Fitting a minibinder to the sheet face of a putative nickel-responsive regulator

An exposed β-sheet poses a mixed chemical problem for a binder. Its face presents nonpolar side chains interspersed with polar ones, while its edge offers backbone groups that need new hydrogen-bond partners once water is displaced. The site examined here was such a surface on a putative nickel-responsive regulator. All structures and effects on binding were computed from predicted interfaces, and none was measured.

The target sequence was: MNEITRFGVSLPTDLLESFDTQIDKMGYGNRSKAIADLIRNSMIDDAWDTGQGEVVGIVTMVYDHHTSDTVNKLLTLQHDSHVTIYSTMHIHLDHDNCLEILAIRGSPAEVRKFSDATKSVRGVKHSGLVVTSKEL

The starting 93-residue minibinder was: GEEEKEEEILEQILDKVEKYMLEVIVNIGDQPEEKISDEDKAIVKLFIENADEIKKTIRKTVKNYLKAVNGKEAKKEIEVEFRFNDKDLKKAQ

Backbone model:
């Protein structure tokens, strides 16, 4: 609702600095937004067996399709993931690079895990994620 | 200029993405209601409600890529491959 509650925590400095670096890379504007999302995700994970919600997301990525290690890792990730891949759009940007757009479904945690894993594949140069608002 | 070429490539990509999203919406909408899964409804809702945000995300991703190549050639004839549902690969038309 409209009410905001404030609380304080004590954290090891190195942990907090690492967290701040990570959430900046993820595009959060401040700690409060990032912490609220972590709390929501933790509560979703705890309710997994009781009828959890699912989200639909669009993952975009640019990668070098001539590097067989990259393509094979992406295919393995997609095959082994717990997300459902509804559709794939594959666009050749130049001789070396492809834009791939995946429409996927899964829990918020699984969708974010898939997106983060995709970013981590060597040869993936750019990526983005759009998810639906929660109403599942 | 090079910015004009970049915008042509980007517009071509965004046009193809928009056509793809529309094709998915129409193909699902042509099915009998009892055959439309909850997953199908979710992807249609995603595309309808988020088309502008999806295109904005693609625009950012492609622009970052195009700036990184610093005017090197992008493929002038964009190939598009569709895969609708996990089991099938659909060819671009």

In the starting model, two binder helices lay across the sheet and a binder strand paired with its edge, along target Tyr86 to His90. Each candidate was compared with the reference, the best design up to that point, and its changes were carried forward only if it became the new reference.

The first candidate, Tyr20Asn/Leu46Gln/Glu49Lys/Thr61Tyr, had a strongly negative predicted effect. Binder Tyr20 had contacted target Ser87 and Met89, binder Leu46 had covered target Val56 and Ile58, and binder Thr61 had hydrogen-bonded to target Thr60. The candidate could not be placed reliably on the target, so lost nonpolar surface and crowding at position 61 remained conjectures.

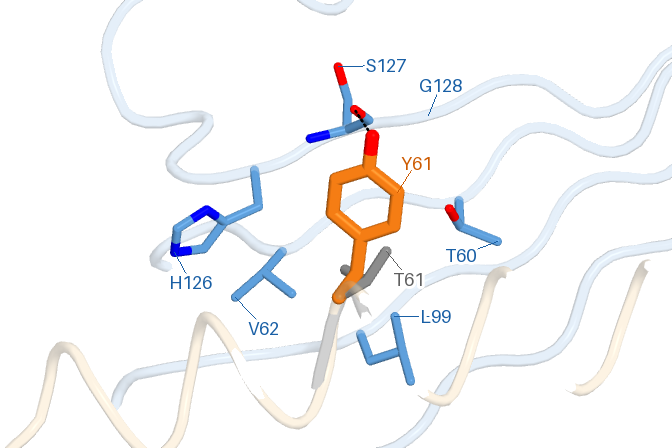
Thr61Tyr is shown with the old side chain in gray, the new one in orange and target residues, including Thr60 and His126, in blue. Dashes in these pictures mark polar contacts in a single prediction; the description keeps to bonds found in a majority of the models.

For Tyr20Trp/Leu46Phe/Glu49Asn/Asn64Ala the predicted effect was positive, and this became the reference. On the first helix, Trp20 kept the hydrogen bond to target Ser87 and reached beyond Met89 to Ile101 and Ala103. On the second, Phe46 retained target Val56 and Ile58 while adding Gly57 and Val130 to Thr132. Contacts at binder positions 49 and 64 were unchanged, suggesting that the benefit came from larger rings covering more of the sheet.

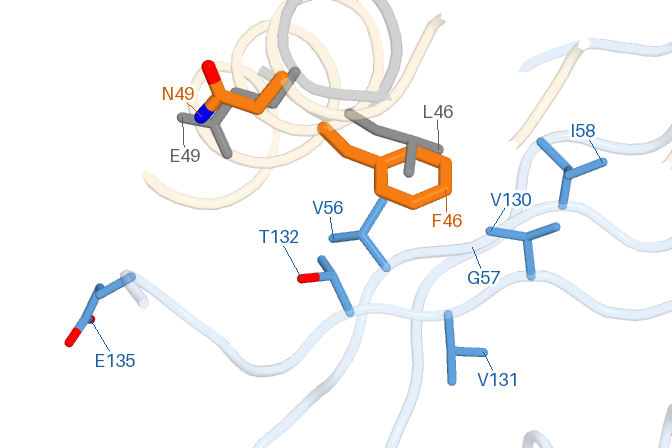
Leu46Phe and Glu49Asn are shown with target Val56, Ile58, Val130 and Glu135.

Ala42Gly/Thr61Ser/Ile78Leu/Phe82Pro was predicted to be about neutral. Binder Ser61 kept the hydrogen bond to target Thr60 and added one to His126, while Leu78, in a binder loop, met target Leu93. These gains may have offset the contacts with target Met89 and Ile91 lost at binder positions 82 and 13, respectively.

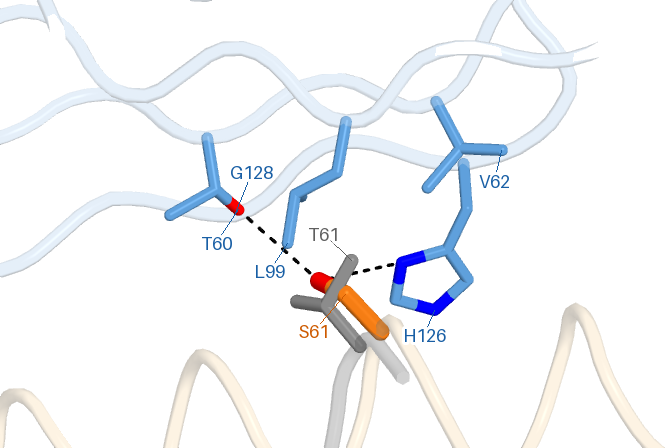
Thr61Ser is shown with target Thr60 and His126.

A large negative effect was predicted for Ile13Phe/Glu39Phe/Val62Leu/Glu81Ser. Binder Phe39 lay against target Val56, Tyr86 and Arg105, but the backbone hydrogen bond to Tyr86 disappeared, as did that between binder position 81 and target His90. Weaker attachment along the sheet edge may have outweighed the added nonpolar contact.

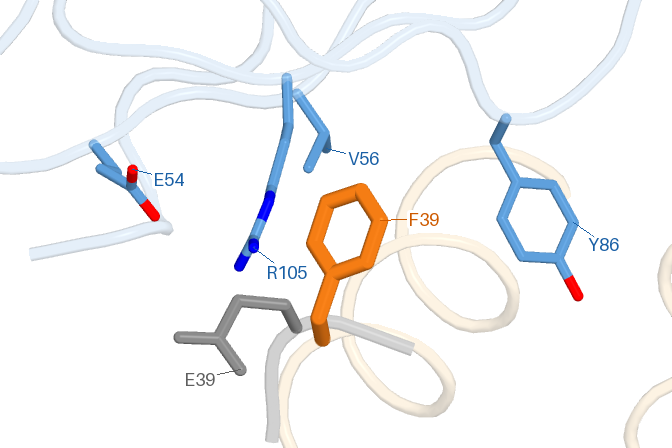
Glu39Phe is shown with target Glu54, Val56, Tyr86 and Arg105.

Ile43Leu/Phe46His/Arg83Tyr/Phe84Leu was also strongly negative in prediction. Binder His46 kept most of the phenylalanine's neighbours but set a polar ring against target Val56, Ile58 and Val130. On the binder strand, Tyr83 preserved the backbone bonds while giving up arginine's salt bridge to target Glu100 and its contact with His90. The binder also shifted, making the cause hard to locate.

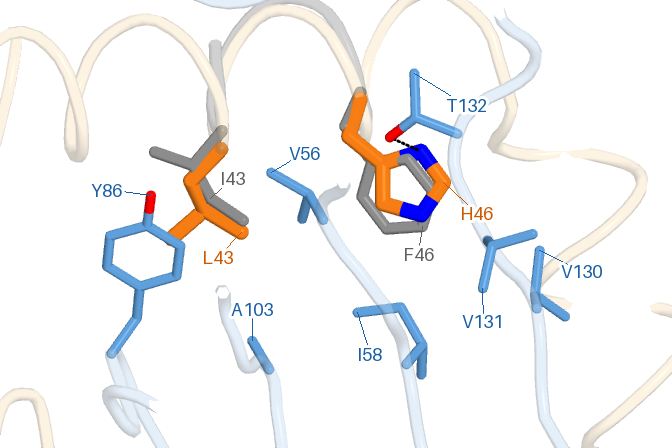
Phe46His and Ile43Leu are shown with target Val56, Ile58, Tyr86 and Val130, the old binder overlaid on the new pose.

The predicted effect of Phe46Leu/Glu53Asp/Phe82Leu/Phe84Trp was negative. Binder Leu46 no longer reached target Val130 or Val131, and the binder's shorter Asp53 only grazed Val130. Since the two strand positions kept their contacts, uncovering this patch was a plausible cause.

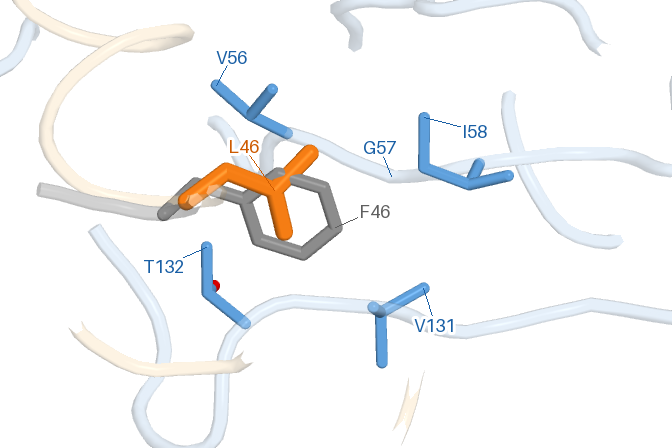
Phe46Leu is shown with target Val56, Ile58 and Thr132, the old binder overlaid on the new pose.

With Trp20Phe/Phe46Leu/Ala64Ser/Leu89Phe, the prediction was strongly negative. Binder Phe20, lacking the indole NH, lost the hydrogen bond to target Ser87 and retained only Met89. Binder Leu46 covered just target Val56 and Ile58, and position 89 lost target Tyr86. Shrinking both large helix side chains together probably explained much of the decline.

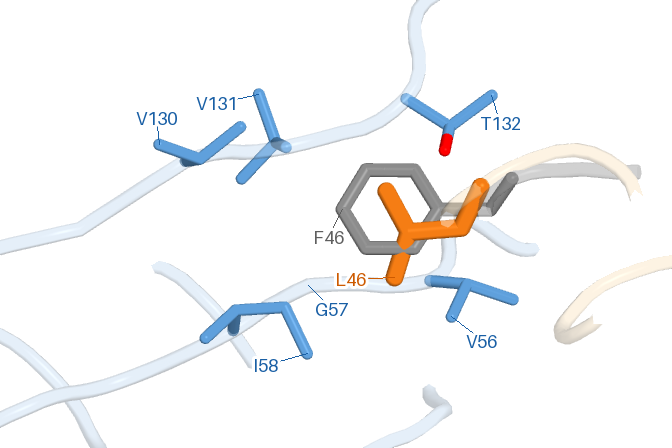
Phe46Leu is shown with target Val56, Ile58 and Val130 to Thr132.

Lys45Arg/Thr61Val/Lys75Leu/Arg83His had a positive predicted effect and became the reference. Binder Val61, similar in shape to threonine, traded a hydrogen bond to target Thr60 for close contact with Thr60, His126 and Ser127, and binder Ile58 also met target Thr60. The other changed residues made no persistent contact, so the salt bridge to target Glu100 and the backbone bonds at binder positions 75 and 83 were absent. Better packing along the second helix presumably compensated.

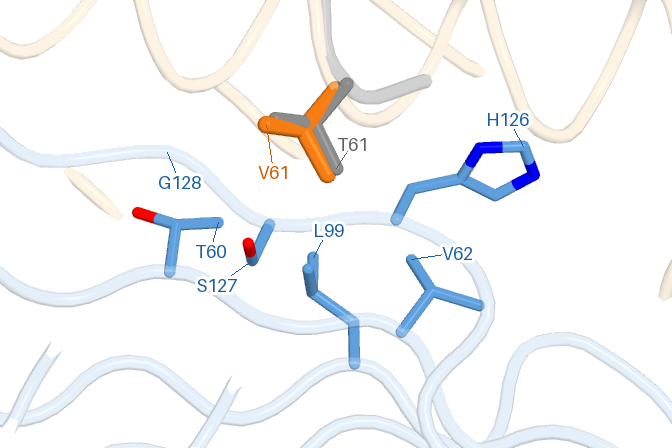
Thr61Val is shown with target Thr60, His126 and Ser127, the old binder overlaid on the new pose.

Phe46Trp/Tyr65Leu/Glu79Arg/Ala92Ser produced a large negative predicted effect. Despite its size, binder Trp46 gained no partner and lost target Gly57, while binder Leu65 could not reproduce the tyrosine's hydrogen bond to target Asp94. Either loss may have mattered, and a new backbone bond from binder Arg79 to target His92 did not rescue the candidate.

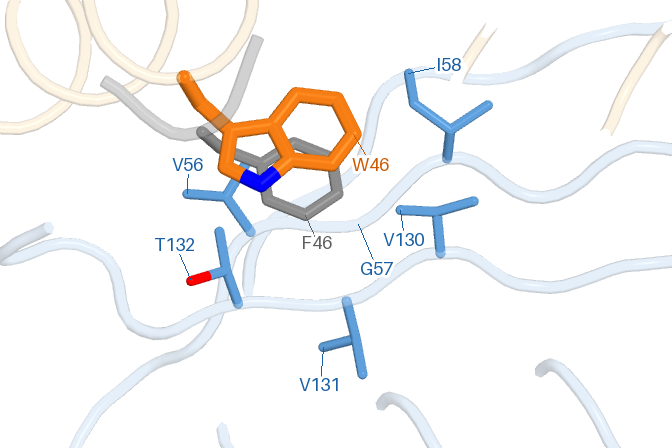
Phe46Trp is shown with target Val56 to Ile58 and Val130 to Thr132.

For Ile58Leu/Phe82Tyr the computed effect was negative. Binder Leu58 kept target Thr60 and Ile101 and added Leu99, and binder Tyr82 stayed on target Met89. Although binder Val61 lost target Thr60, the contacts offered no clear explanation.

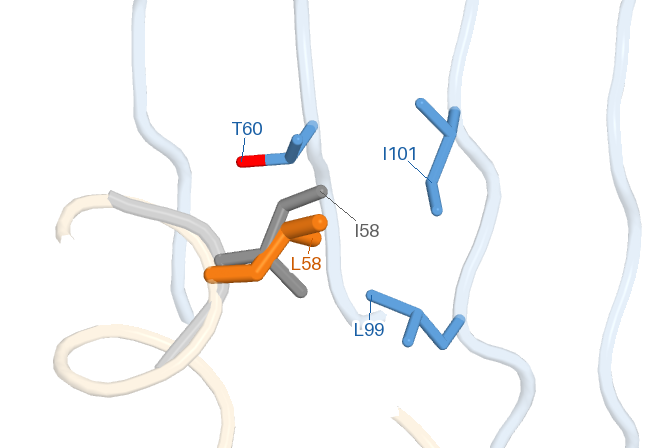
Ile58Leu is shown with target Thr60, Leu99 and Ile101.

A negative prediction also followed Trp20Tyr/Arg45Phe/Thr57Tyr/Val62Ile. Binder Tyr20 gained hydrogen bonds to the target backbone but no longer covered target Ile58, and binder Tyr57 bonded to target Thr60. The binder shifted, with its Glu53, Ile54 and Ile58 each losing a contact. The extra hydrogen bonds apparently did not repay the disturbed packing.

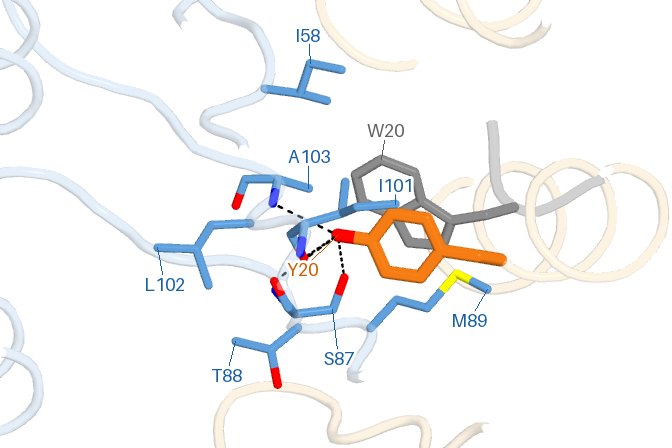
Trp20Tyr is shown with target Ile58, Ser87, Met89, Ile101 and Ala103.

Ala68Ser/Ile78Leu was positive in prediction and was adopted as the reference. Binder Ile78 had made no lasting contact, whereas Leu78 rested on target Ile91, and nearby binder Leu75 formed a backbone hydrogen bond with target Leu93. Ser68, like the alanine, only brushed target His126. A better seated loop was the likely reason, although Ile78Leu had also appeared in an earlier, neutral combination.

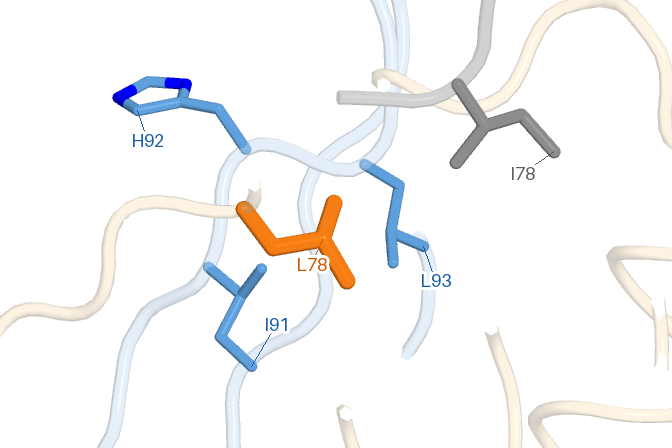
Ile78Leu is shown with target Ile91, His92 and Leu93, the old binder overlaid on the new pose.

The predicted effect of Glu39Gly/Glu53Lys/Thr57Glu/Ala74Val was positive, making it the reference. Binder Glu57 kept target Gly128 and Val130 and added a hydrogen bond to the backbone of Leu129, while binder Lys53 remained on target Val130. Gly39 removed a negative charge from beside target Glu54. The new bond and reduced repulsion may both have helped, but neither was isolated, and removing that charge had not sufficed in the candidate containing Glu39Phe.

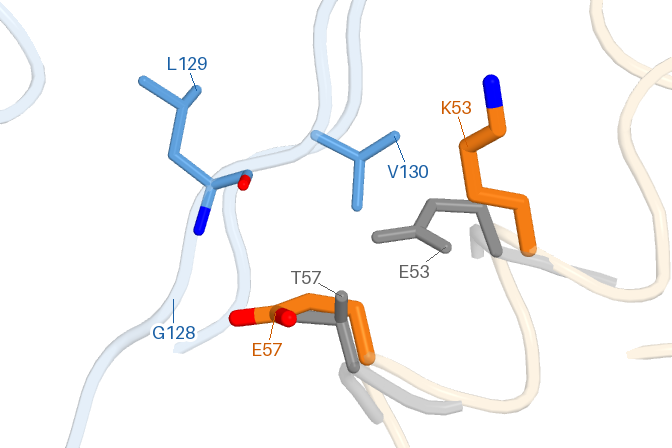
Thr57Glu and Glu53Lys are shown with target Gly128, Leu129 and Val130.

Ile28Gln/Phe46Tyr/Glu81Gln/Lys90Gln had a negative predicted effect. Binder Tyr46 hydrogen-bonded to the backbone of target Val130 but lost close packing against Gly57, Val130 and Glu135, perhaps because accommodating the hydroxyl displaced the ring. On the first helix, Gln28 also gave up the isoleucine's contact with target Tyr86.

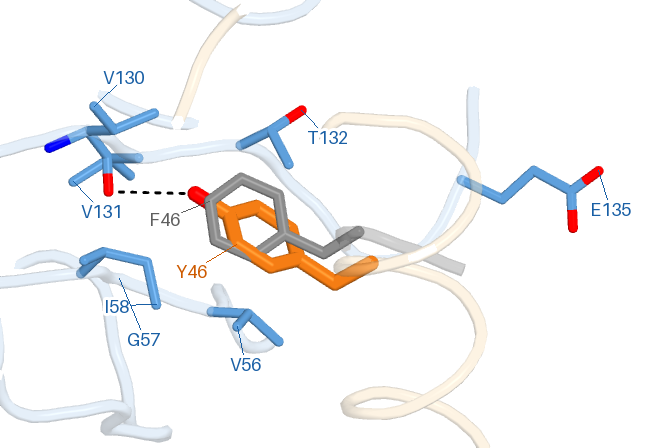
Phe46Tyr is shown with target Val56, Gly57, Ile58, Val130 and Glu135.

For Ile43Phe/Ile54Tyr/Ile58Asn/Val61Ile, the predicted effect was large and negative. Binder Asn58 exchanged nonpolar contact with target Ile101 for a hydrogen bond to Thr60, binder Tyr54 moved from target Ile58 to Val130, and binder Ile61 lost target His126. Although Phe43 gained contacts, the binder shifted, suggesting that this face of its second helix no longer matched the sheet.

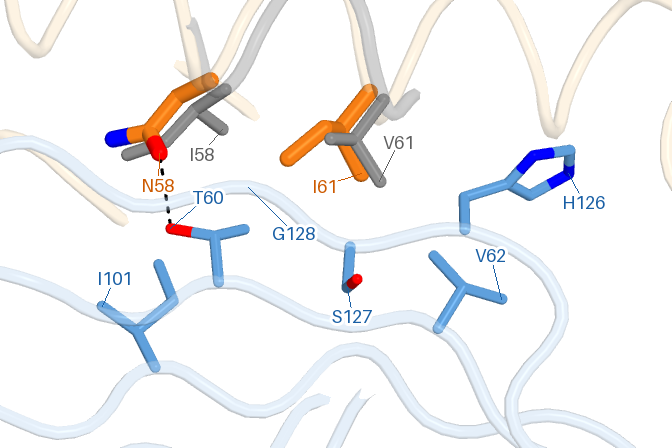
Val61Ile and Ile58Asn are shown with target Thr60, Ile101 and His126, the old binder overlaid on the new pose.

Asn27Ser/Arg45Lys/Leu75Tyr/Lys91Glu left predicted binding essentially unchanged. Binder Tyr75 kept the backbone bond to target Leu93 and added a hydrogen bond to the backbone of His95, while binder Lys45 lost the arginine's hold on target Glu135. These differences were either minor or cancelled out.

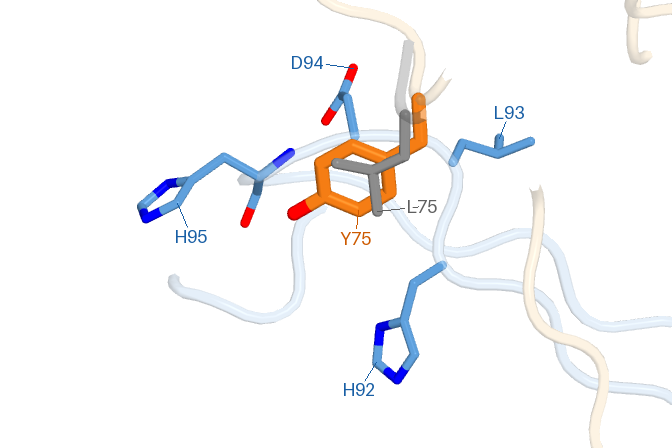
Leu75Tyr is shown with target His92 to His95.

The prediction for Ala64Arg/Glu73Trp/Leu75Tyr/Leu78Phe was likewise near neutral. Binder Arg64 bonded to the backbone of target Ser127, and binder Phe78 reached target Leu93 as well as Ile91. Meanwhile, binder Val24 and Ile28 lost target Tyr86. The loop seemed to accommodate aromatic residues without net benefit.

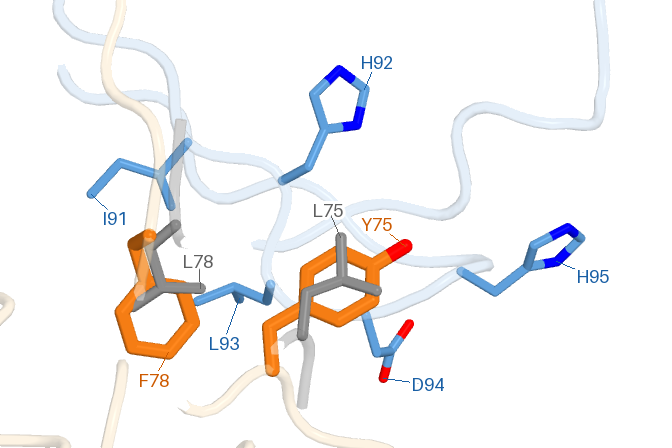
Leu75Tyr and Leu78Phe are shown with target Ile91 to His95.

The best design overall was thus the reference established by Glu39Gly/Glu53Lys/Thr57Glu/Ala74Val, which also carried Tyr20Trp/Leu46Phe/Glu49Asn/Asn64Ala, Lys45Arg/Thr61Val/Lys75Leu/Arg83His and Ala68Ser/Ile78Leu. Relative to the start, the predicted effect was strongly positive, and the interface was modelled with confidence. In this model binder His83 made the backbone bonds seen earlier with arginine, and binder Arg45, Asn49 and Asn50 hydrogen-bonded to target Glu135.

Its sequence was: GEEEKEEEILEQILDKVEKWMLEVIVNIGDQPEEKISDGDKAIVRFFINNADKIKKEIRKVVKAYLKSVNGKEVLKELEVEFHFNDKDLKKAQ

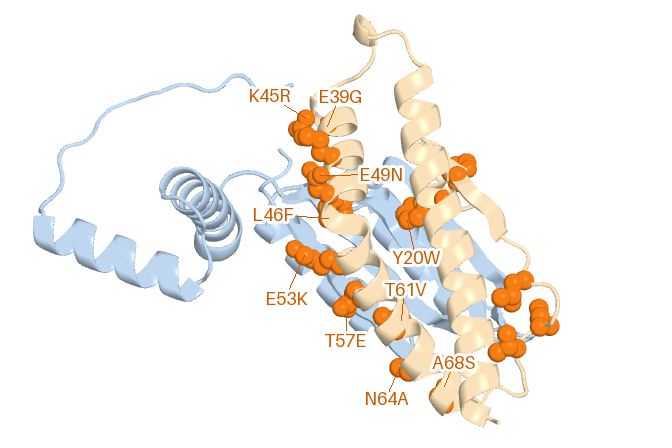
The final complex is shown with the target in pale blue, the binder in pale orange and side chains differing from the start as orange spheres.

Because changes always came in groups, preferences at single positions remained inferences. The predictions most consistently favored two aromatic anchors on the binder: tryptophan at 20, covering target Met89, Ile101 and Ala103 while bonding to Ser87, and phenylalanine at 46, spanning target Val56, Ile58 and Val130. Along the second helix, they favored retaining isoleucines at 54 and 58, with a compact valine at 61, a glutamate at 57 reaching the target backbone, and a tyrosine at 65 bonding to target Asp94. At the sheet edge they favored leucine at 78 against target Ile91, together with backbone pairing from binder positions 75, 81, 83 and 85. They disfavored candidates with smaller rings at 20, anything tried in place of phenylalanine at 46, or polar and bulky replacements among the aliphatic residues facing the sheet, even where these brought new hydrogen bonds.